The starting design is a 63-residue helical minibinder that rests its second and third helices against a bacterial molybdopterin adenylyltransferase.

Target sequence: MKAAVLTVSDSCAAGSRVDESGPAIVKRLTDAGWTIEETTIVPDEQVEIAGILEQWSMERHVNAIITTGGTGFSPRDVTPEATLSVVDRRAPGISEAIRLYGLNKGVPTACLSRAEAGLRATTLIVNLPGSLKAVQDGMDVLIPLLPHALEMIAGKGH

Starting binder: DERRFLELIDSIFRRLRGQNSRNMNELYRELVRFVEEHNPSFETRRAVYDRFFRIYREIKAAQ

Modelled complex:
Amino acid sequence: MKAAVLTVSDSCAAGSRVDESGPAIVKRLTDAGWTIEETTIVPDEQVEIAGILEQWSMERHVNAIITTGGTGFSPRDVTPEATLSVVDRRAPGISEAIRLYGLNKGVPTACLSRAEAGLRATTLIVNLPGSLKAVQDGMDVLIPLLPHALEMIAGKGH
Amino acid sequence: DERRFLELIDSIFRRLRGQNSRNMNELYRELVRFVEEHNPSFETRRAVYDRFFRIYREIKAAQ
């Protein structure tokens, strides 16, 4: 199973902050037996986010793309909009489960995430918030779900 | 209505070919707005976005 990880952050892209969230996602995926095809960092620009998502799904044919950052209420936060412009079908239950998980762990601000999830061809794309804590919570939900989700995309599951 | 949608899309693609990288994000945001407002068929939506990114990548490669 091949994954790719996209960090969306103006400051990380400019080099003024070290990305900790992208590497944390990579570690969770590799510990679970995934191959990481590519990682990159882009600024909070809709065309750059969408361009990477399109390339990784349609040219690299990765099974999953996990994004971190750009899911809040700032005018610069456009990762959900970029994701929705790329996907063919929405998978809102994944994003709802991640928000619910945060709420159940006593993080009331989890409901302020505008994160989305969806399918482009055979690629599952999932947004996570930018903080390391939110990334770890999101991966707690995603890691158990991903194998079955990919079986369903391949036409093997329920 | 479809004719007007296609004229707007064609205008975006012409402007894309004449723009630097900084303006390409604004053209993409405009494209997304037009697509969402018109709500075209799945096939048309897919074709419009595929064409945008084909041109976008050509411009980036030429720079």

From helix 2, the binder's N25, Y28 and R29 meet the target around E45, Q46 and V47, with Y28 also reaching S85. From helix 3, the binder's F52, F53 and Y56 cover the target's V47, A50 and G51, while R45, R46, D50 and R57 make polar contacts nearby. All structures and binding changes here come from a model judging predicted interfaces, and none is measured. Each round alters the binder and compares it with the incumbent, the best design so far.

Is R46N likely to hurt the interaction with the target? Yes, it is predicted to. The binder's R46 forms a salt bridge with the target's D88 and packs against its R120, despite their like charges. Asparagine keeps only a hydrogen bond to D88, which suggests that arginine's charge and reach are worth the repulsion.

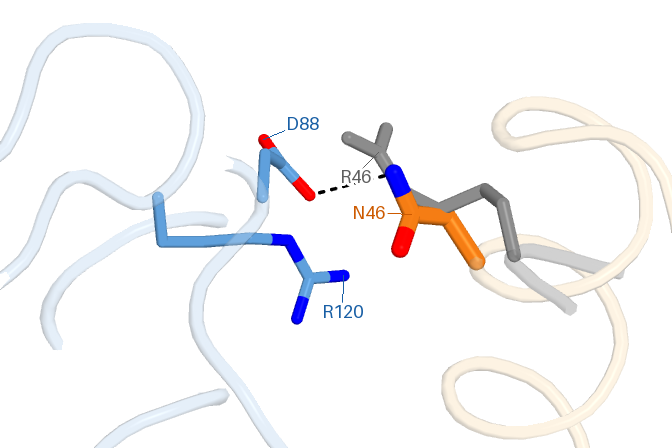
R46N beside the target's D88 and R120, with the old side chain gray, the new one orange and target residues blue. Here and below, any dashes link polar atoms that lie close in one sampled model; the text goes by what most predictions agree on, which may be fewer bonds.

Y28R would impair recognition of the target: true? True, and severely, in the prediction. The binder's tyrosine lies against the target's Q46, V47, A50 and S85 and hydrogen-bonds to S85. With arginine, the model cannot place the binder reliably. A flexible, charged chain is probably a poor substitute for a ring on this uncharged patch.

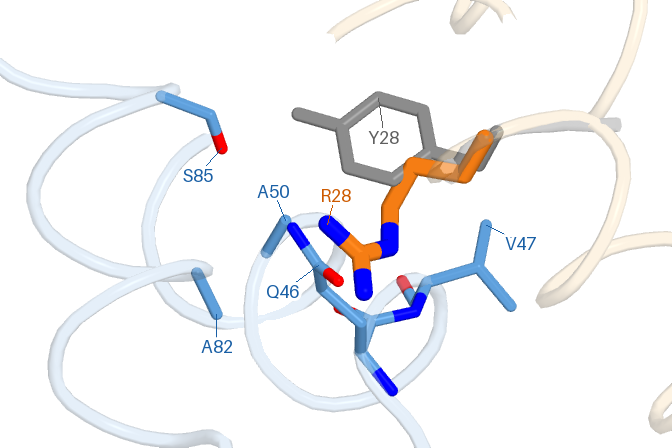
Y28R, laid onto the earlier design's pose, with the target's Q46, V47, A50 and S85.

Is binding gained or reduced with Y28R+R46S? Predicted binding is greatly reduced, and the pose is again uncertain. Serine cannot form the salt bridge to the target's D88, but Y28R does comparable damage alone, so serine's share is unknown.

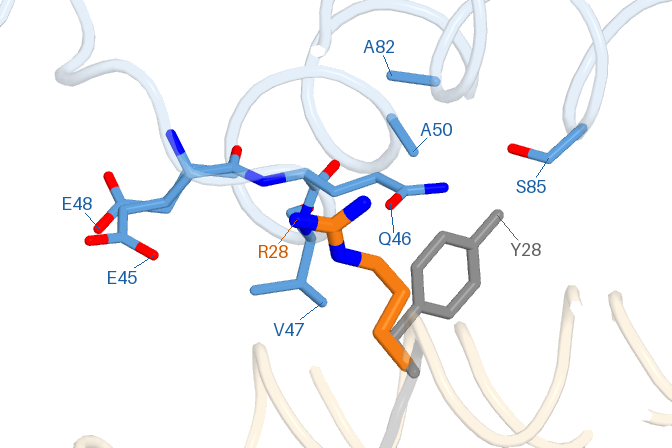
Y28R, overlaid on the earlier pose, near the target's Q46, V47, A50 and S85.

Could you tell whether L6Q+D50E is likely to hurt? It should actually help, according to the model, and the pair becomes the incumbent. Position 6, in binder helix 1, has no lasting target contact either way. The binder's E50, like the aspartate before it, forms a salt bridge with the target's R120 while lying near the like-charged E54. Longer reach might ease that bridge, but the contacts do not explain the gain or assign it to either change.

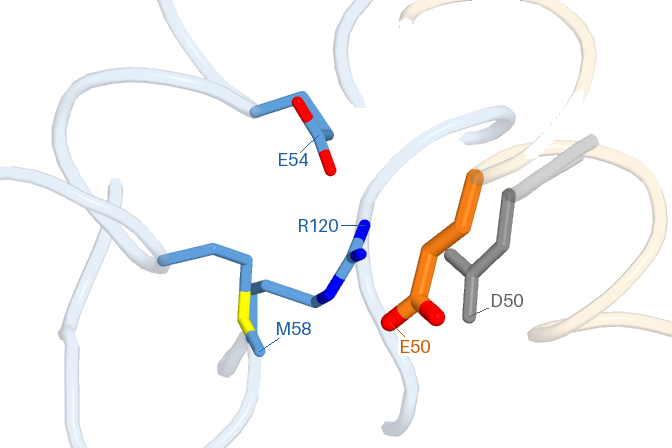
D50E with the target's E54, M58 and R120.

Is it true that N25E+Y28H would impair recognition? It is: predicted recognition falls sharply, and no dependable pose emerges. The binder's N25 hydrogen-bonds to the target's E45 and to the backbone of Q46 and V47. Glutamate lacks the amide's hydrogen-bond donor and would bring negative charge toward E45, while histidine offers a smaller ring than Y28. Either could be responsible.

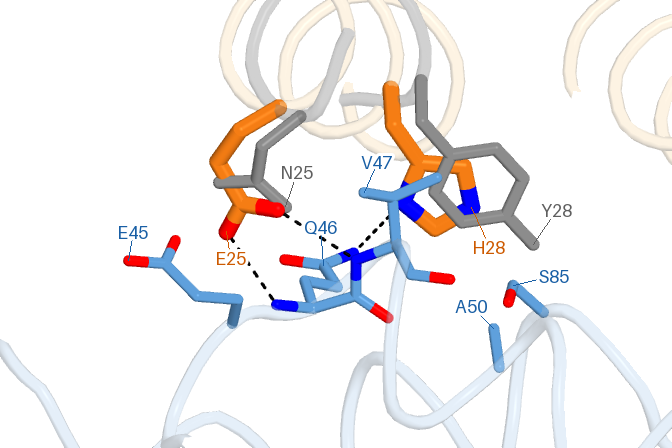
N25E+Y28H with the target's E45, Q46, V47, A50 and S85.

Does Y49I gain binding or reduce it? Binding is predicted to improve, so this change is kept. In the incumbent, the binder's Y49 only grazes the target's S85, and isoleucine brushes both S85 and V86. Elsewhere, the binder's F53 gains packing on the target's V47, while N25 loses its packing on E45. A smaller hydrophobic side chain may let helix 3 settle better, though the contact differences are modest.

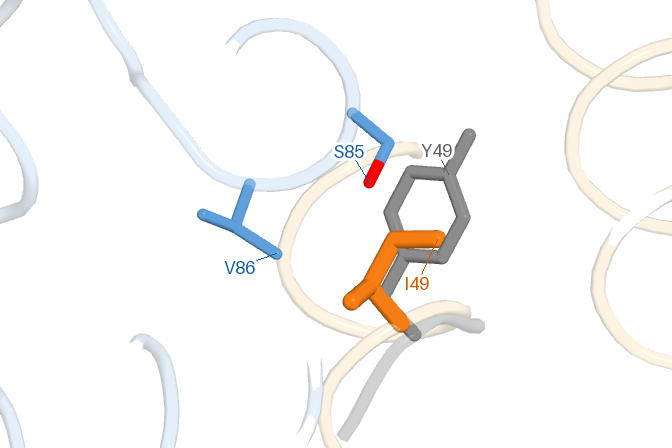
Y49I beside the target's S85 and V86.

Would R45A+Y56T be likely to hurt the interaction? Yes, badly: the prediction no longer settles on a pose. The binder's R45 hydrogen-bonds to the backbone of the target's S85 and V87, which alanine's side chain cannot do. The binder's Y56 covers the target's V47, and threonine has much less reach. The two effects cannot be separated here.

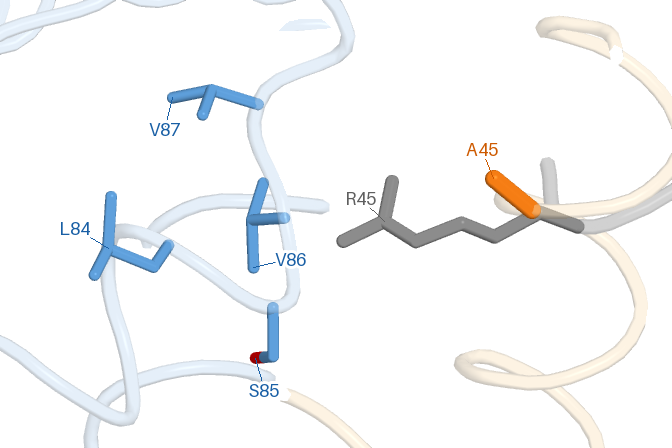
R45A with the target's L84, S85, V86 and V87.

R46K+F53L+K60E would impair recognition: true or not? True, and the predicted loss is large. Lysine at binder position 46 loses the salt bridge to the target's D88 yet stays near the positive R120. Leucine keeps F53's contacts with the target's A50 and E54 but gives up V47 and G51. Position 60 has no regular contact before or after, and the binder's R57 loses its bridge to E54. Even conservative swaps can shed contacts, although no single one can be blamed.

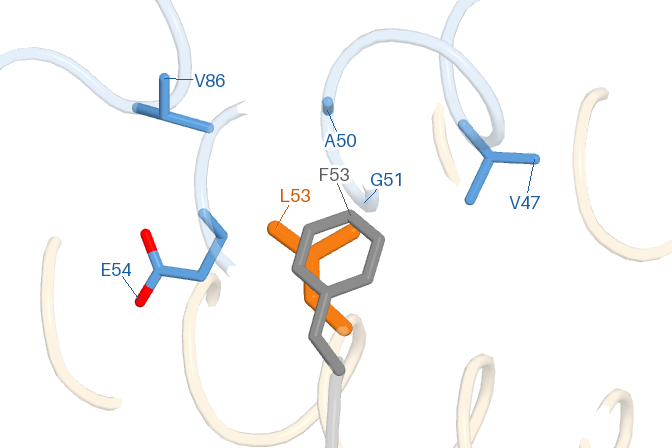
F53L with the target's V47, A50, G51, E54 and V86.

Is binding gained or reduced by R29A+F42Y+Y56K? It is much reduced in the model, which finds no convincing placement. Beforehand, the binder's R29 just skims the target's Q46, F42 packs against D88, and Y56 against V47. This is another heavy loss involving Y56, which hints that its ring matters, but that change never comes alone.

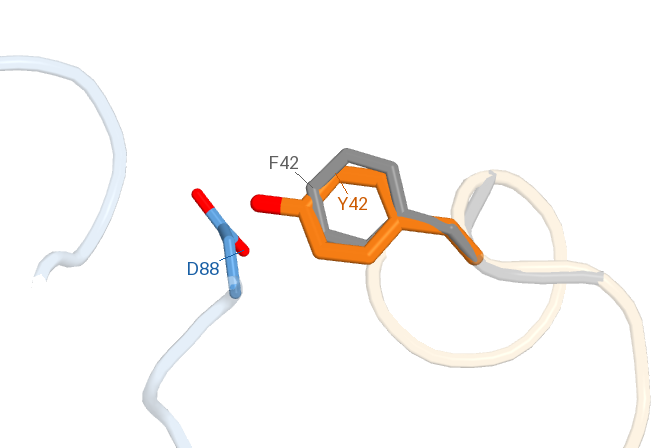
F42Y, laid onto the earlier design's pose, beside the target's D88.

Might N25F+V32Y+E50H hurt the interaction? Yes, it is expected to hurt greatly, and the pose is unresolved. Phenylalanine cannot make the binder's N25 side-chain hydrogen bonds. Tyrosine adds bulk where the binder's V32 meets the target's S85, and histidine removes the negative charge that pairs with the target's R120. Any of these could contribute.

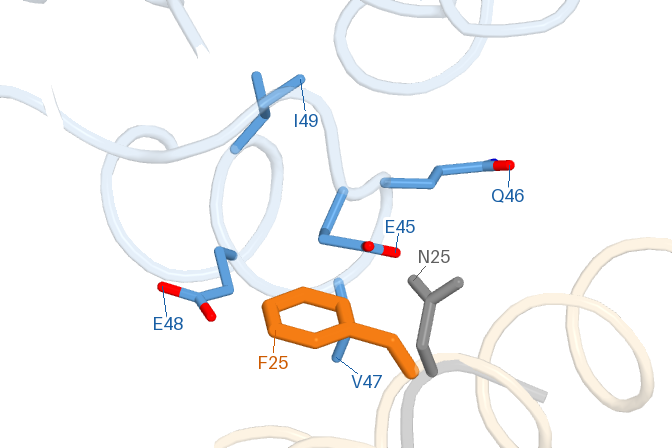
N25F, superimposed on the earlier pose, with the target's E45, Q46 and V47.

Would it be true to say that N25R impairs recognition? Yes, predicted recognition is far poorer. Arginine gains a salt bridge with the target's E45 and packs against E45 and V47, but the hydrogen bonds to the Q46 and V47 backbone disappear. So does the bridge from the binder's E50 to the target's R120. A short amide fitted to the backbone seems to be worth more here than an attractive charge pair.

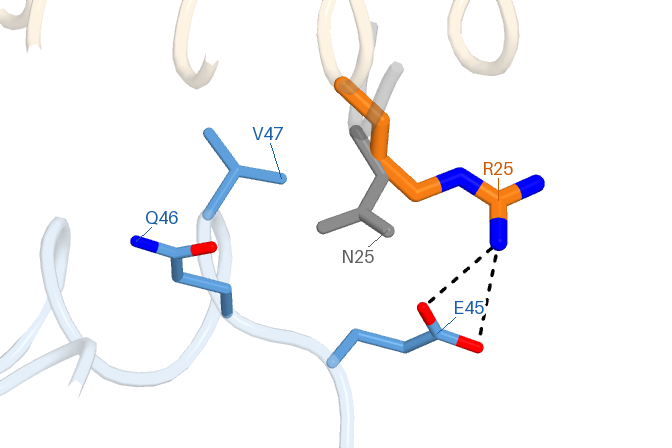
N25R with the target's E45, Q46 and V47.

With R29Q, is binding gained or reduced? Neither: it is predicted to be about the same, and the incumbent stays. Arginine and glutamine both make only glancing contact with the target's Q46, so the charge at this spot on binder helix 2 appears to matter little.

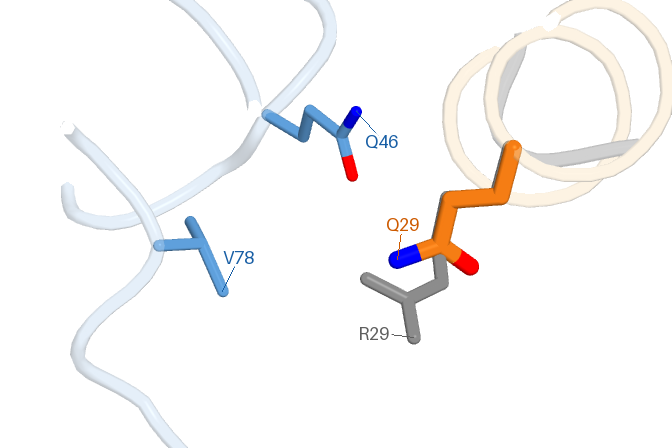
R29Q with the target's Q46 and V78.

Can you say whether V32H+R45H+R57K is likely to hurt? Yes, the model predicts a steep decline. The binder's H32 keeps valine's contact with the target's S85, and adds packing on E81 and a hydrogen bond to Q46. However, H45 holds only the S85 backbone, losing V87, and K57 keeps the salt bridge to the target's E59 but loses E54 and the packing on Q55. The new contacts apparently fail to make up for what the arginines provided, though the changes are not tested separately.

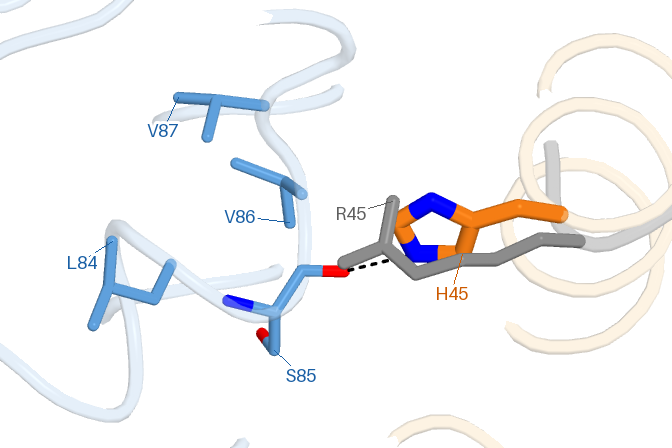
R45H with the target's L84, S85, V86 and V87.

Q19S+M24A+F42R would impair recognition: is that true? Not true; recognition is predicted to improve, and this becomes the incumbent. Binder position 19 lies in a loop without lasting target contact, and position 24 only brushes the target's V47 as either residue. R42 keeps phenylalanine's packing on the target's D88 and extends to R89, despite the like charge. The binder's Y56 also gains a hydrogen bond to the target's E48. Arginine beside the acidic D88 is plausibly helpful, but the credit belongs to the set.

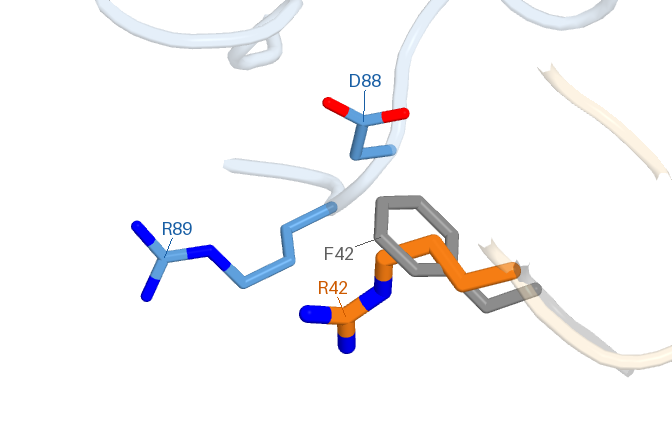
F42R with the target's D88 and R89.

On this incumbent, is binding gained or reduced with R29Q? Neither, as the computed result is essentially unchanged, and the change is not kept. The binder's R29 now packs against the target's Q46, whereas glutamine only grazes it. That contact seems to contribute little.

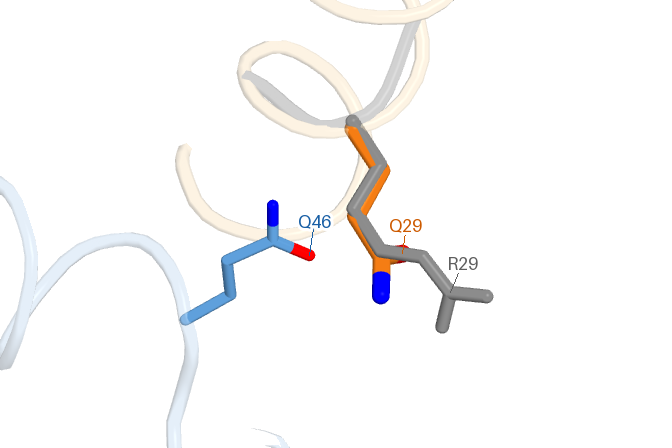
R29Q beside the target's Q46.

Is N25W likely to hurt the interaction? Yes, and by a wide predicted margin. Tryptophan packs against the target's V47 but makes none of asparagine's hydrogen bonds. The binder's R46 gains a backbone hydrogen bond with the target's R120, yet E50 loses its bridge to R120 and F52 loses contact with V47. As with arginine here, a large side chain appears both to forfeit the local bonds and to disturb helix 3.

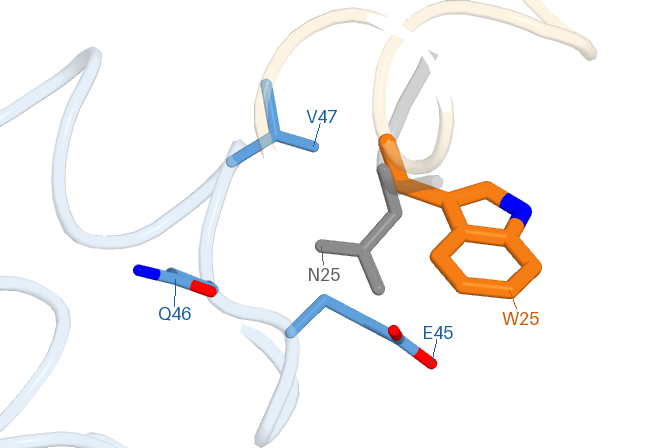
N25W with the target's E45, Q46 and V47.

The best design overall carries L6Q+Q19S+M24A+F42R+Y49I+D50E. It is predicted to bind far better than the start, and its interface is modelled with confidence.

Final binder: DERRFQELIDSIFRRLRGSNSRNANELYRELVRFVEEHNPSRETRRAVIERFFRIYREIKAAQ

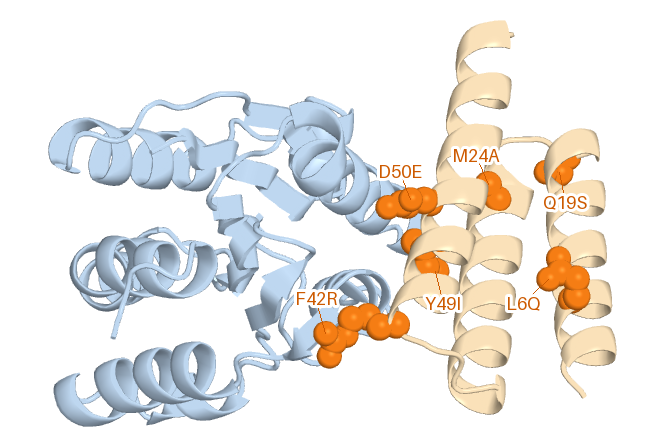
The whole final complex, with the target pale blue, the binder pale orange and the side chains that differ from the start as orange spheres.

So what does this target want from a binder? The predictions most clearly favor asparagine at binder position 25, bonded to the target's E45 and the Q46 and V47 backbone, and tyrosine at 28, spanning V47, A50 and S85. Single changes also support arginine at 46, paired with the target's D88, and isoleucine over tyrosine at 49.

With less certainty, since the evidence comes from combined changes, they favor binder aromatics at 53 and 56, which join F52 around the target's V47 and its neighbors. The same caution applies to the binder's R45 on the target backbone from L84 to V87, R57 against E54 and E59, E50 against R120, and R42 beside D88. Binder position 29 accepts arginine or glutamine.

The predictions argue against bulky residues at 25, arginine at 28, and shorter replacements for the arginines at 45, 46 and 57. A new salt bridge or extra packing appears to be a poor trade when it costs the hydrogen bonds to the target's backbone.